The target is a PglD N-terminal domain-containing protein from Xanthomonadaceae.

Target sequence: MKPLLIIGASSFGRLLLVLAEDSGRQVKGFIDDFSTDEDVHGRTADLGQRLKPADYDLVMAIGYNHLERRNALFNQLSATGFCFPVLQHPAAHVNRTAIVGAGTMIMAGANVDAFAEIGSACVLWPESTISHDCRIGANTFISPAATLCGFVKVGDSSFIGANSVIIDSSILPPASFVKAGSRHNSRPQIK

Starting nanobody sequence: ELQLVESGGGLVQAGGSLTVSCAASGRSIRNNVLGWSRQAPGKERELVAGIDSSGFANYADSVKGRFTISRDNAKNTLYLQMNSLKPEDTAMYYCAAVDLYVYRIGGRGNTHYWGQGTQVTVSG

Predicted complex (target, then binder):
Amino acid sequence: MKPLLIIGASSFGRLLLVLAEDSGRQVKGFIDDFSTDEDVHGRTADLGQRLKPADYDLVMAIGYNHLERRNALFNQLSATGFCFPVLQHPAAHVNRTAIVGAGTMIMAGANVDAFAEIGSACVLWPESTISHDCRIGANTFISPAATLCGFVKVGDSSFIGANSVIIDSSILPPASFVKAGSRHNSRPQIK
Amino acid sequence: ELQLVESGGGLVQAGGSLTVSCAASGRSIRNNVLGWSRQAPGKERELVAGIDSSGFANYADSVKGRFTISRDNAKNTLYLQMNSLKPEDTAMYYCAAVDLYVYRIGGRGNTHYWGQGTQVTVSG
Repeated sequence: MKPLLIIGASSFGRLLLVLAEDSGRQVKGFIDDFSTDEDVHGRTADLGQRLKPADYDLVMAIGYNHLERRNALFNQLSATGFCFPVLQHPAAHVNRTAIVGAGTMIMAGANVDAFAEIGSACVLWPESTISHDCRIGANTFISPAATLCGFVKVGDSSFIGANSVIIDSSILPPASFVKAGSRHNSRPQIK
Repeated sequence: ELQLVESGGGLVQAGGSLTVSCAASGRSIRNNVLGWSRQAPGKERELVAGIDSSGFANYADSVKGRFTISRDNAKNTLYLQMNSLKPEDTAMYYCAAVDLYVYRIGGRGNTHYWGQGTQVTVSG
């Protein structure tokens, strides 16, 4: 397996370093445009140039405050030739029937149930639950202890707040924001 | 298996226009990130333009405003419209599709499929 470079030397990037190592992956260092820390191995401009897809896989550590930039950079680097592996903590459970997109990170205690489909570059924070038959769009954050009930659909680049509950069959459009601790119901009207 | 075949390359004069196409077969590219890259003699391959599954496009600075990437998911085809061509645009142009589905945790990540390339030559 190729060593990982983590895009972003923030506190979120440091958490993803821990996830990668707990998942049995080697991390070479960080990519950051501003930090001079010793473990920064380059800037974003080096990716696809000095730092080549043949030598490294990538981890996307841009956070939810910059979802448009996060999505654009992920897609650009993917098109350049880089691979973004799925990182799953050993204490997470992903049912064998689930589909998980590239670059998705699944933290301790997260649970992904049967027939769920998770897009690329998602972040499933600790103890989050994706119930059966959910469809989660790309570039979406599911915060700690959030629960999506069955048949929930979440559009791309959404943020589902900590300890929230999304009622079964709810449909959330792209760029949705669900407040922490809330109960959200957006079921389609029955025809 | 997904296969990509480029076409439409050729010789054009500087200032001219050309459209290259990439026909995909074997399965749908609807959910893929797609891109055009180019490689001139003696140079490394560089990304020219990318387009995600929602239609959002990005471009290298050297081609911005002159090139347009587009996709036709119904025809399973990717296009690159190249306007105001310069001799520096002379290269082999490669189509790419990126499959973002991963069925195994800790696996390879996204898979890349490349075409064979089509030559674009711009005479000055």

All structures and effects on binding described here are computed, not measured.

Problem: What do the binder swaps A57P, I105R and N110P do together? Ala57 in CDR2 has no lasting contact. In CDR3, Ile105 rests against target Gln88 and Val94, while Asn110 hydrogen-bonds to the backbone of target Phe82 and Phe84 and touches Cys83 and Ala102.

Solution: The modelled interface deteriorates sharply, with no reliable placement of the nanobody. This design alone cannot show which swap is responsible.

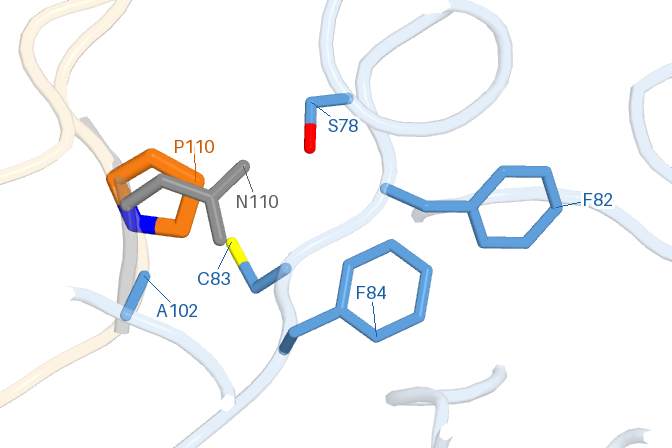
N110P is shown with the old side chain gray, the new one orange, and target residues including Phe82 and Phe84 blue. Throughout, dashed lines are the polar contacts of just the one model drawn; the text counts only contacts that most of the models share.

Problem: Binder Gly109 in CDR3 grazes target Phe84, Pro85 and Ala102. How does G109F fare?

Solution: It brings a large deterioration in the modelled interface, and the docking becomes uncertain. The ring may lack room, or the loop may need glycine's flexibility.

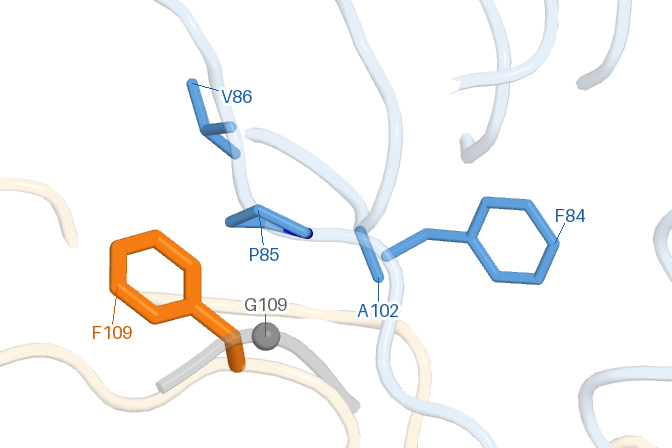
G109F beside target Phe84, Pro85 and Ala102.

Problem: What if N110I puts a hydrophobic side chain where binder Asn110 bonds to the target backbone?

Solution: The modelled interface deteriorates badly, and no dependable complex emerges. Isoleucine is close to asparagine in size but lacks its amide, so lost hydrogen bonds are a likely cause.

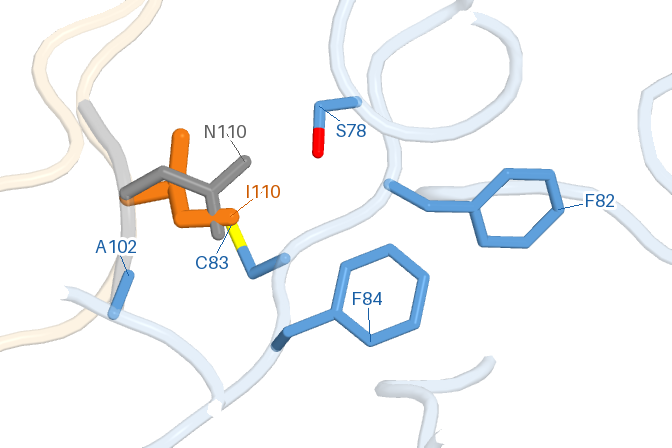
N110I beside target Phe82, Cys83 and Phe84.

Problem: How do the CDR3 swaps V98H, G106I and N110V combine? Val98 leans on target Ser78, Gly106 has no regular partner, and Asn110 bonds to target Phe82 and Phe84.

Solution: Again the modelled interface deteriorates greatly, leaving the binder's position unresolved. Valine also lacks the amide, though the other swaps may contribute.

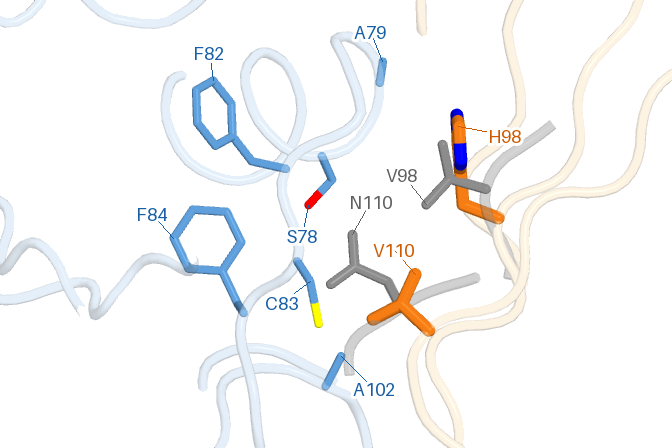
N110V and V98H near target Ser78, Phe82 and Phe84.

Problem: What does N110P do alone, at the binder's contact with target Phe82 and Phe84?

Solution: It is enough to make the modelled interface deteriorate severely, with no trustworthy docking. Proline cannot donate a hydrogen bond and constrains the backbone, and either could matter here.

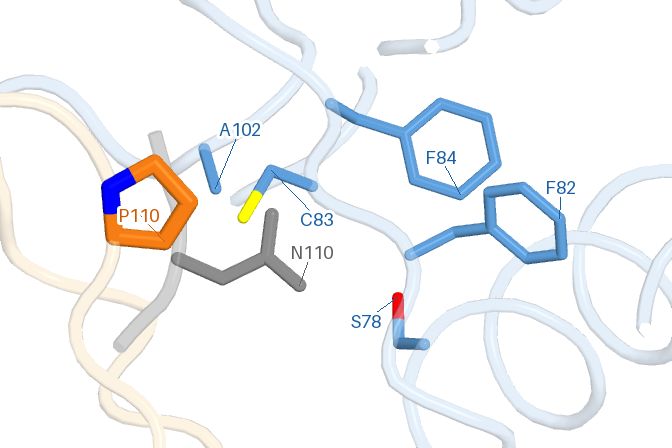
N110P beside target Phe82, Cys83 and Phe84.

Problem: What about V33N, Y103F and N110L? Val33 in CDR1 touches target Asn75, Tyr103 in CDR3 lies against target Ile99, and Asn110 bonds to the target backbone.

Solution: The modelled interface deteriorates steeply, and new contacts cannot be read with confidence. Losing Asn110 is a plausible cause, though this design does not isolate it. The starting design remains the incumbent, the best so far.

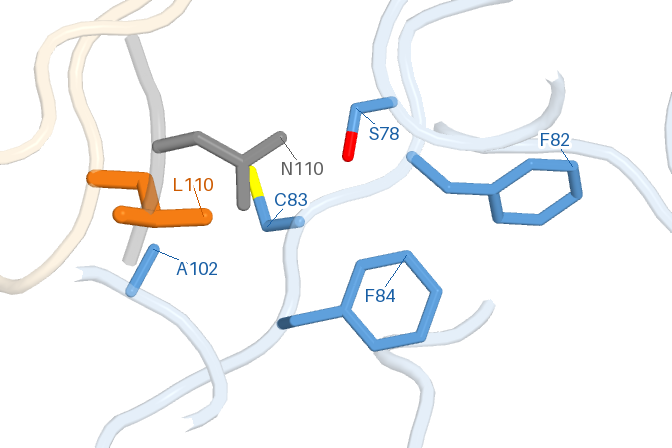
N110L beside target Phe82, Phe84 and Ala102.

Problem: Binder Tyr101 in CDR3 sits against target Ile99. What happens when Y101R trades its ring for a flexible, positively charged side chain?

Solution: The modelled interface improves, and this design becomes the incumbent. Arg101 only brushes target Ile99 and Val100, and binder Ile105 loses its contact with target Val94, so the contacts do not explain the gain.

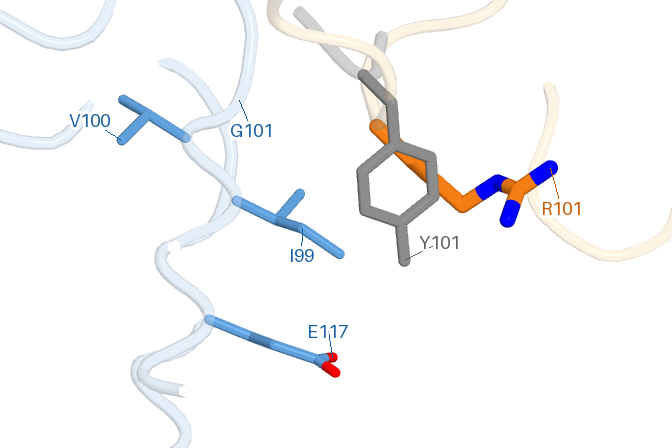
Y101R near target Ile99, Val100 and Glu117.

Problem: What follows from N58T, R101Y and R108G? Asn58 in CDR2 contacts target Gln76. In CDR3, Arg101 brushes target Ile99 and Val100, and Arg108 grazes target Pro85.

Solution: The modelled interface holds about level, so the incumbent stays. Thr58 scarcely reaches target Gln76, Tyr101 settles back on target Ile99, and Gly108 skims target Cys83 and Pro85. Binder Phe56 also picks up target Ala72. Gains and losses may cancel.

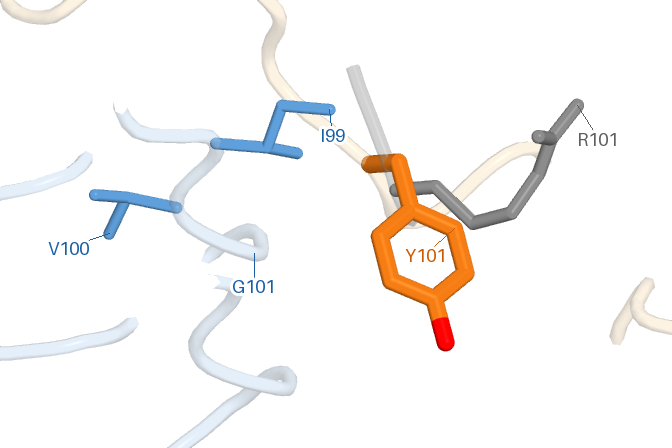
R101Y near target Ile99, Val100 and Gly101.

Problem: With Arg101 in place, how does the binder respond to N110P, at the residue that bonds to target Phe82 and Phe84?

Solution: The modelled interface deteriorates drastically, once more without a credible bound arrangement. Arg101 apparently cannot compensate for the missing asparagine.

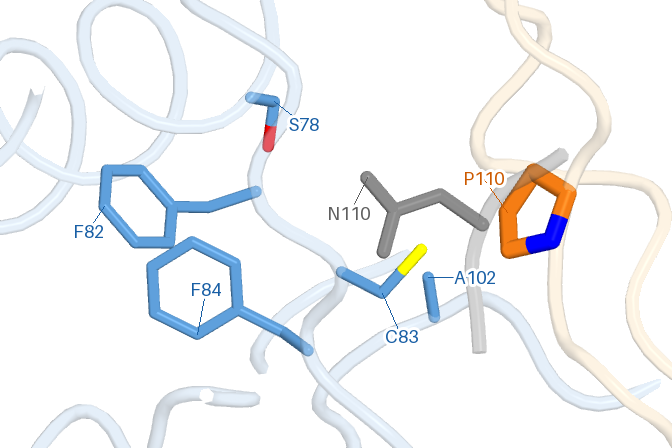
N110P among target Ser78, Phe82 and Phe84.

Problem: Binder Gly107 in CDR3 makes no consistent target contact. What does G107A change?

Solution: The modelled interface improves, and Ala107 joins the incumbent. It has no consistent contact either, so contacts offer no explanation. Alanine allows fewer backbone shapes than glycine and might steady the loop.

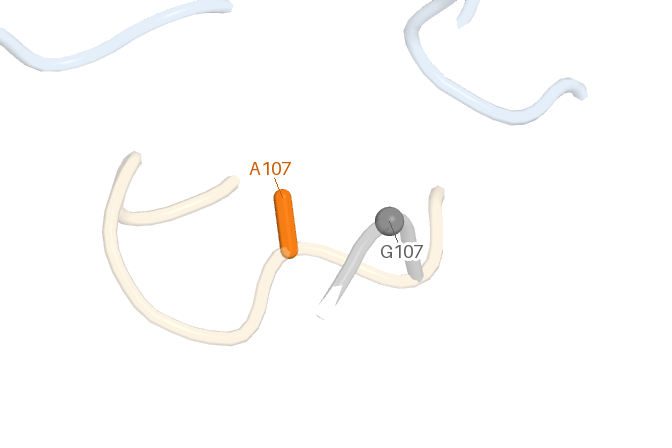
G107A, with no target residue close enough to draw.

Problem: Binder Tyr103 lies against target Ile99. What is the effect of removing its hydroxyl with Y103F?

Solution: The modelled interface is essentially unchanged, and the incumbent keeps tyrosine. Phe103 also meets target Ile99, suggesting that the ring suffices for this contact.

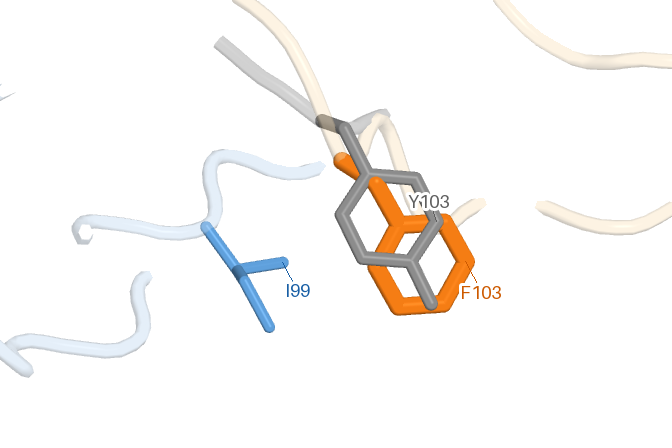
Y103F beside target Ile99.

Problem: How do G50Y, L100M and R108Q play out? Gly50 in CDR2 grazes target Ala79. Leu100 in CDR3 nestles against target Phe74 and Ser120 and shares a backbone hydrogen bond with target Ala102. Arg108 skims target Cys83 and Pro85.

Solution: The modelled interface improves greatly, and all three swaps enter the incumbent. Tyr50 hydrogen-bonds to the backbone of target Ala72 and covers Asn75, Gln76 and Ala79 on the target's helix. Met100 keeps leucine's contacts, while Gln108 lightly touches target Met1, Arg25 and Phe84 through Val86. Binder Val33 and Asp52 give up their interactions with target Asn75, as does binder Asn58 with target Gln76. Tyrosine plausibly fills space that glycine leaves empty, but its share of the gain is not isolated.

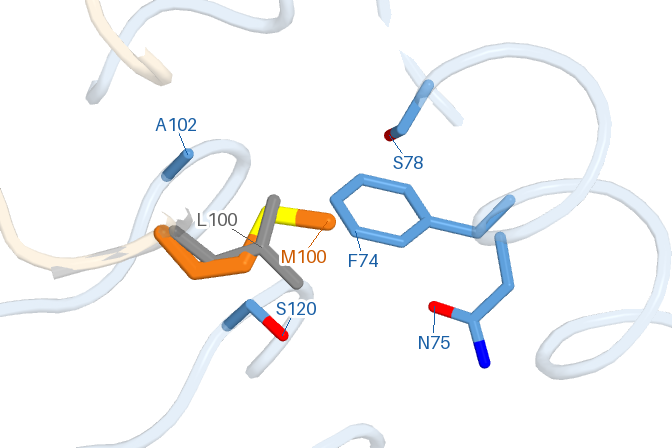
L100M among target Phe74, Ala102 and Ser120.

Problem: What does a large aromatic side chain, introduced by N110W, do where binder Asn110 bonds to target Phe82 and Phe84?

Solution: The modelled interface deteriorates heavily. Trp110 presses against target Phe74, Ser78 and Ala102, but the hydrogen bonds are gone. Packing seems a poor substitute for satisfying the target's polar backbone.

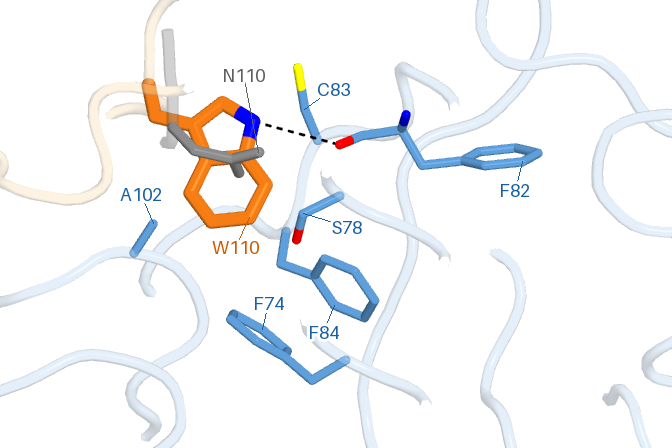
N110W among target Phe74, Ser78, Phe82 and Phe84.

Problem: What comes of Y50Q, D52L and Q108F? Tyr50 lies along the target helix, Asp52 in CDR2 just reaches target Asn75, and Gln108 brushes the region around target Pro85.

Solution: A severe deterioration of the modelled interface follows, with no convincing placement. Losing the tyrosine's broad contact could be responsible, as could either new hydrophobic side chain.

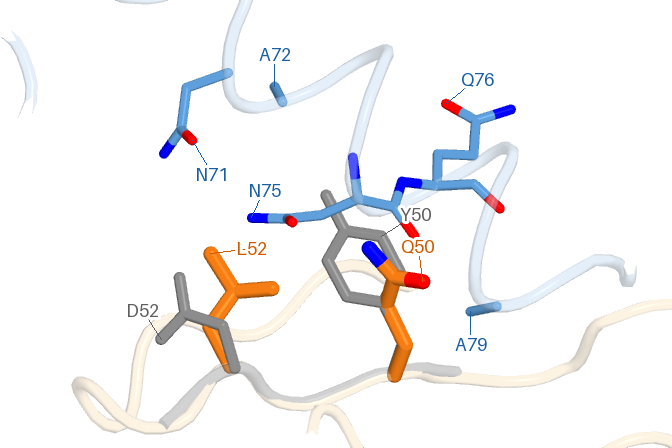
Y50Q and D52L near target Ala72, Asn75 and Gln76.

Problem: Binder Gln108 makes only glancing contacts, including target Pro85 and Val86. What happens when Q108R restores arginine?

Solution: The modelled interface stays much the same, and the incumbent stands, even though Arg108 forms a backbone hydrogen bond with target Val86. The gain from G50Y, L100M and R108Q therefore probably owes more to Tyr50, Met100 or both.

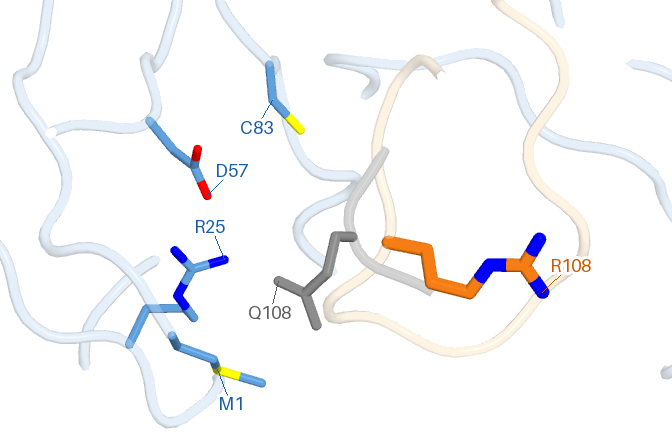
Q108R near target Met1, Arg25 and Cys83.

Problem: Binder Val98, Arg101 and Ile105 now rest on target Ser78, Ile99 and Val94, respectively. What if V98A, R101N and I105V shorten all three?

Solution: The modelled interface deteriorates. Ala98 retains target Ser78, Asn101 merely grazes target Val100, and Val105 shifts to target Gln88. Binder Val33 and Asp52 regain target Asn75, and Met100 adds target Ser78. Lost packing on target Ile99 and Val94 may outweigh those additions.

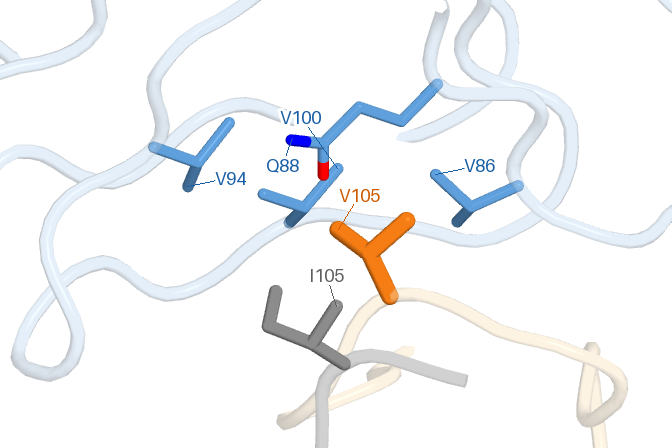
I105V near target Gln88 and Val94.

Problem: What results from Y50G, M100L and V102G? Tyr50 covers the target helix, and Met100 touches target Phe74 and Ser120. Val102 in CDR3 contacts target Val86 and pairs its backbone with target Val100.

Solution: The modelled interface deteriorates by a wide margin. Gly50 has no stable contact, Leu100 meets target Phe74, Ser78 and Ala102, and Gly102 only skims target Ile99 through Gly101. Binder Tyr103 takes over the bond to target Val100 and the contacts with target Asn75 return, but Arg101 loses target Ile99 and Asn110 loses target Ala102. Removing side chains from two separate patches is the likely cost, though their effects cannot be separated.

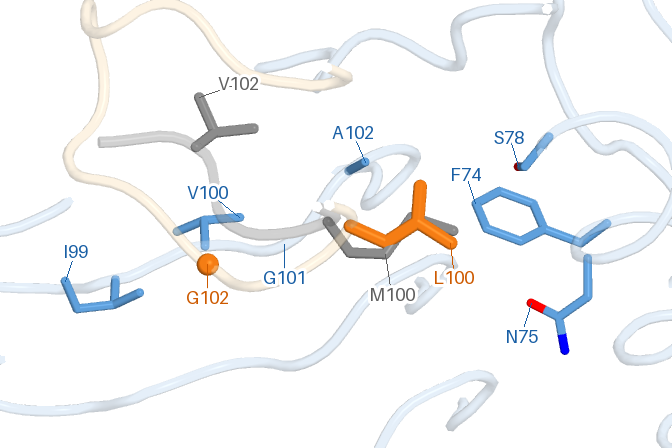
M100L and V102G near target Phe74, Val100 and Ala102.

Problem: How does the binder take V98Y, V102Y and Q108I? Val98 touches target Ser78, Val102 engages target Val86 and Val100, and Gln108 brushes the area around target Pro85.

Solution: The modelled interface deteriorates sharply, and the bound position is uncertain. Tyrosines may be too bulky for the valine sites, but no single swap can be blamed.

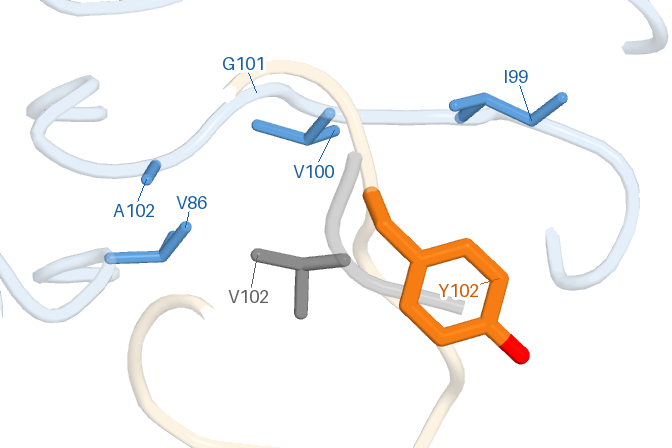
V102Y near target Val86, Ile99 and Val100.

The best design overall carries G50Y, L100M, Y101R, G107A and R108Q. Its modelled interface is greatly improved over the start and is predicted with confidence.

Final sequence: ELQLVESGGGLVQAGGSLTVSCAASGRSIRNNVLGWSRQAPGKERELVAYIDSSGFANYADSVKGRFTISRDNAKNTLYLQMNSLKPEDTAMYYCAAVDMRVYRIGAQGNTHYWGQGTQVTVSG

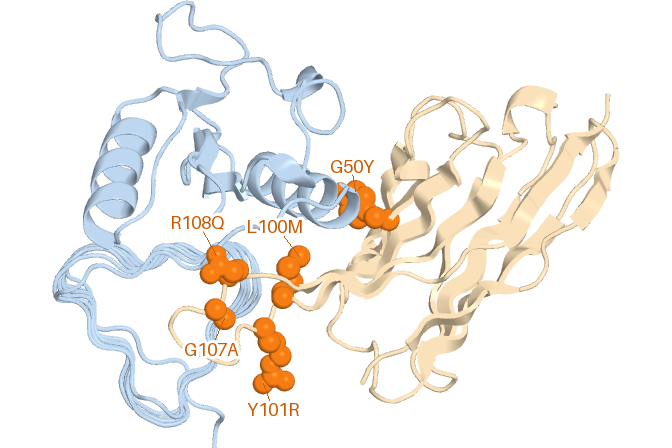
The whole final complex, with the target pale blue, the binder pale orange, and side chains that differ from the start as orange spheres.

The predictions favor keeping asparagine at binder position 110, where its amide can bond to the backbone of target Phe82 and Phe84. Proline, isoleucine and tryptophan are each very costly there. They also favor CDR3 backbone pairing with target Ala102 and Val100, supported by medium-sized hydrophobic side chains: Met100 on target Phe74, Val102 on target Val86, and Ile105 on target Val94.

Along the target helix, the favored design places Tyr50 across target Asn75, Gln76 and Ala79, with binder Leu47, Val98 and His112 also making contact. Binder Glu44 adds a salt bridge to target Lys52, though it is untested, like Leu47 and His112. Arg101 and Ala107 are favored for less clear reasons, while binder position 103 accepts tyrosine or phenylalanine and 108 accepts glutamine or arginine. The predictions argue against a bulky ring at 109 and, less certainly because those swaps come in groups, against removing Tyr50 or greatly changing the size of Val98 or Val102.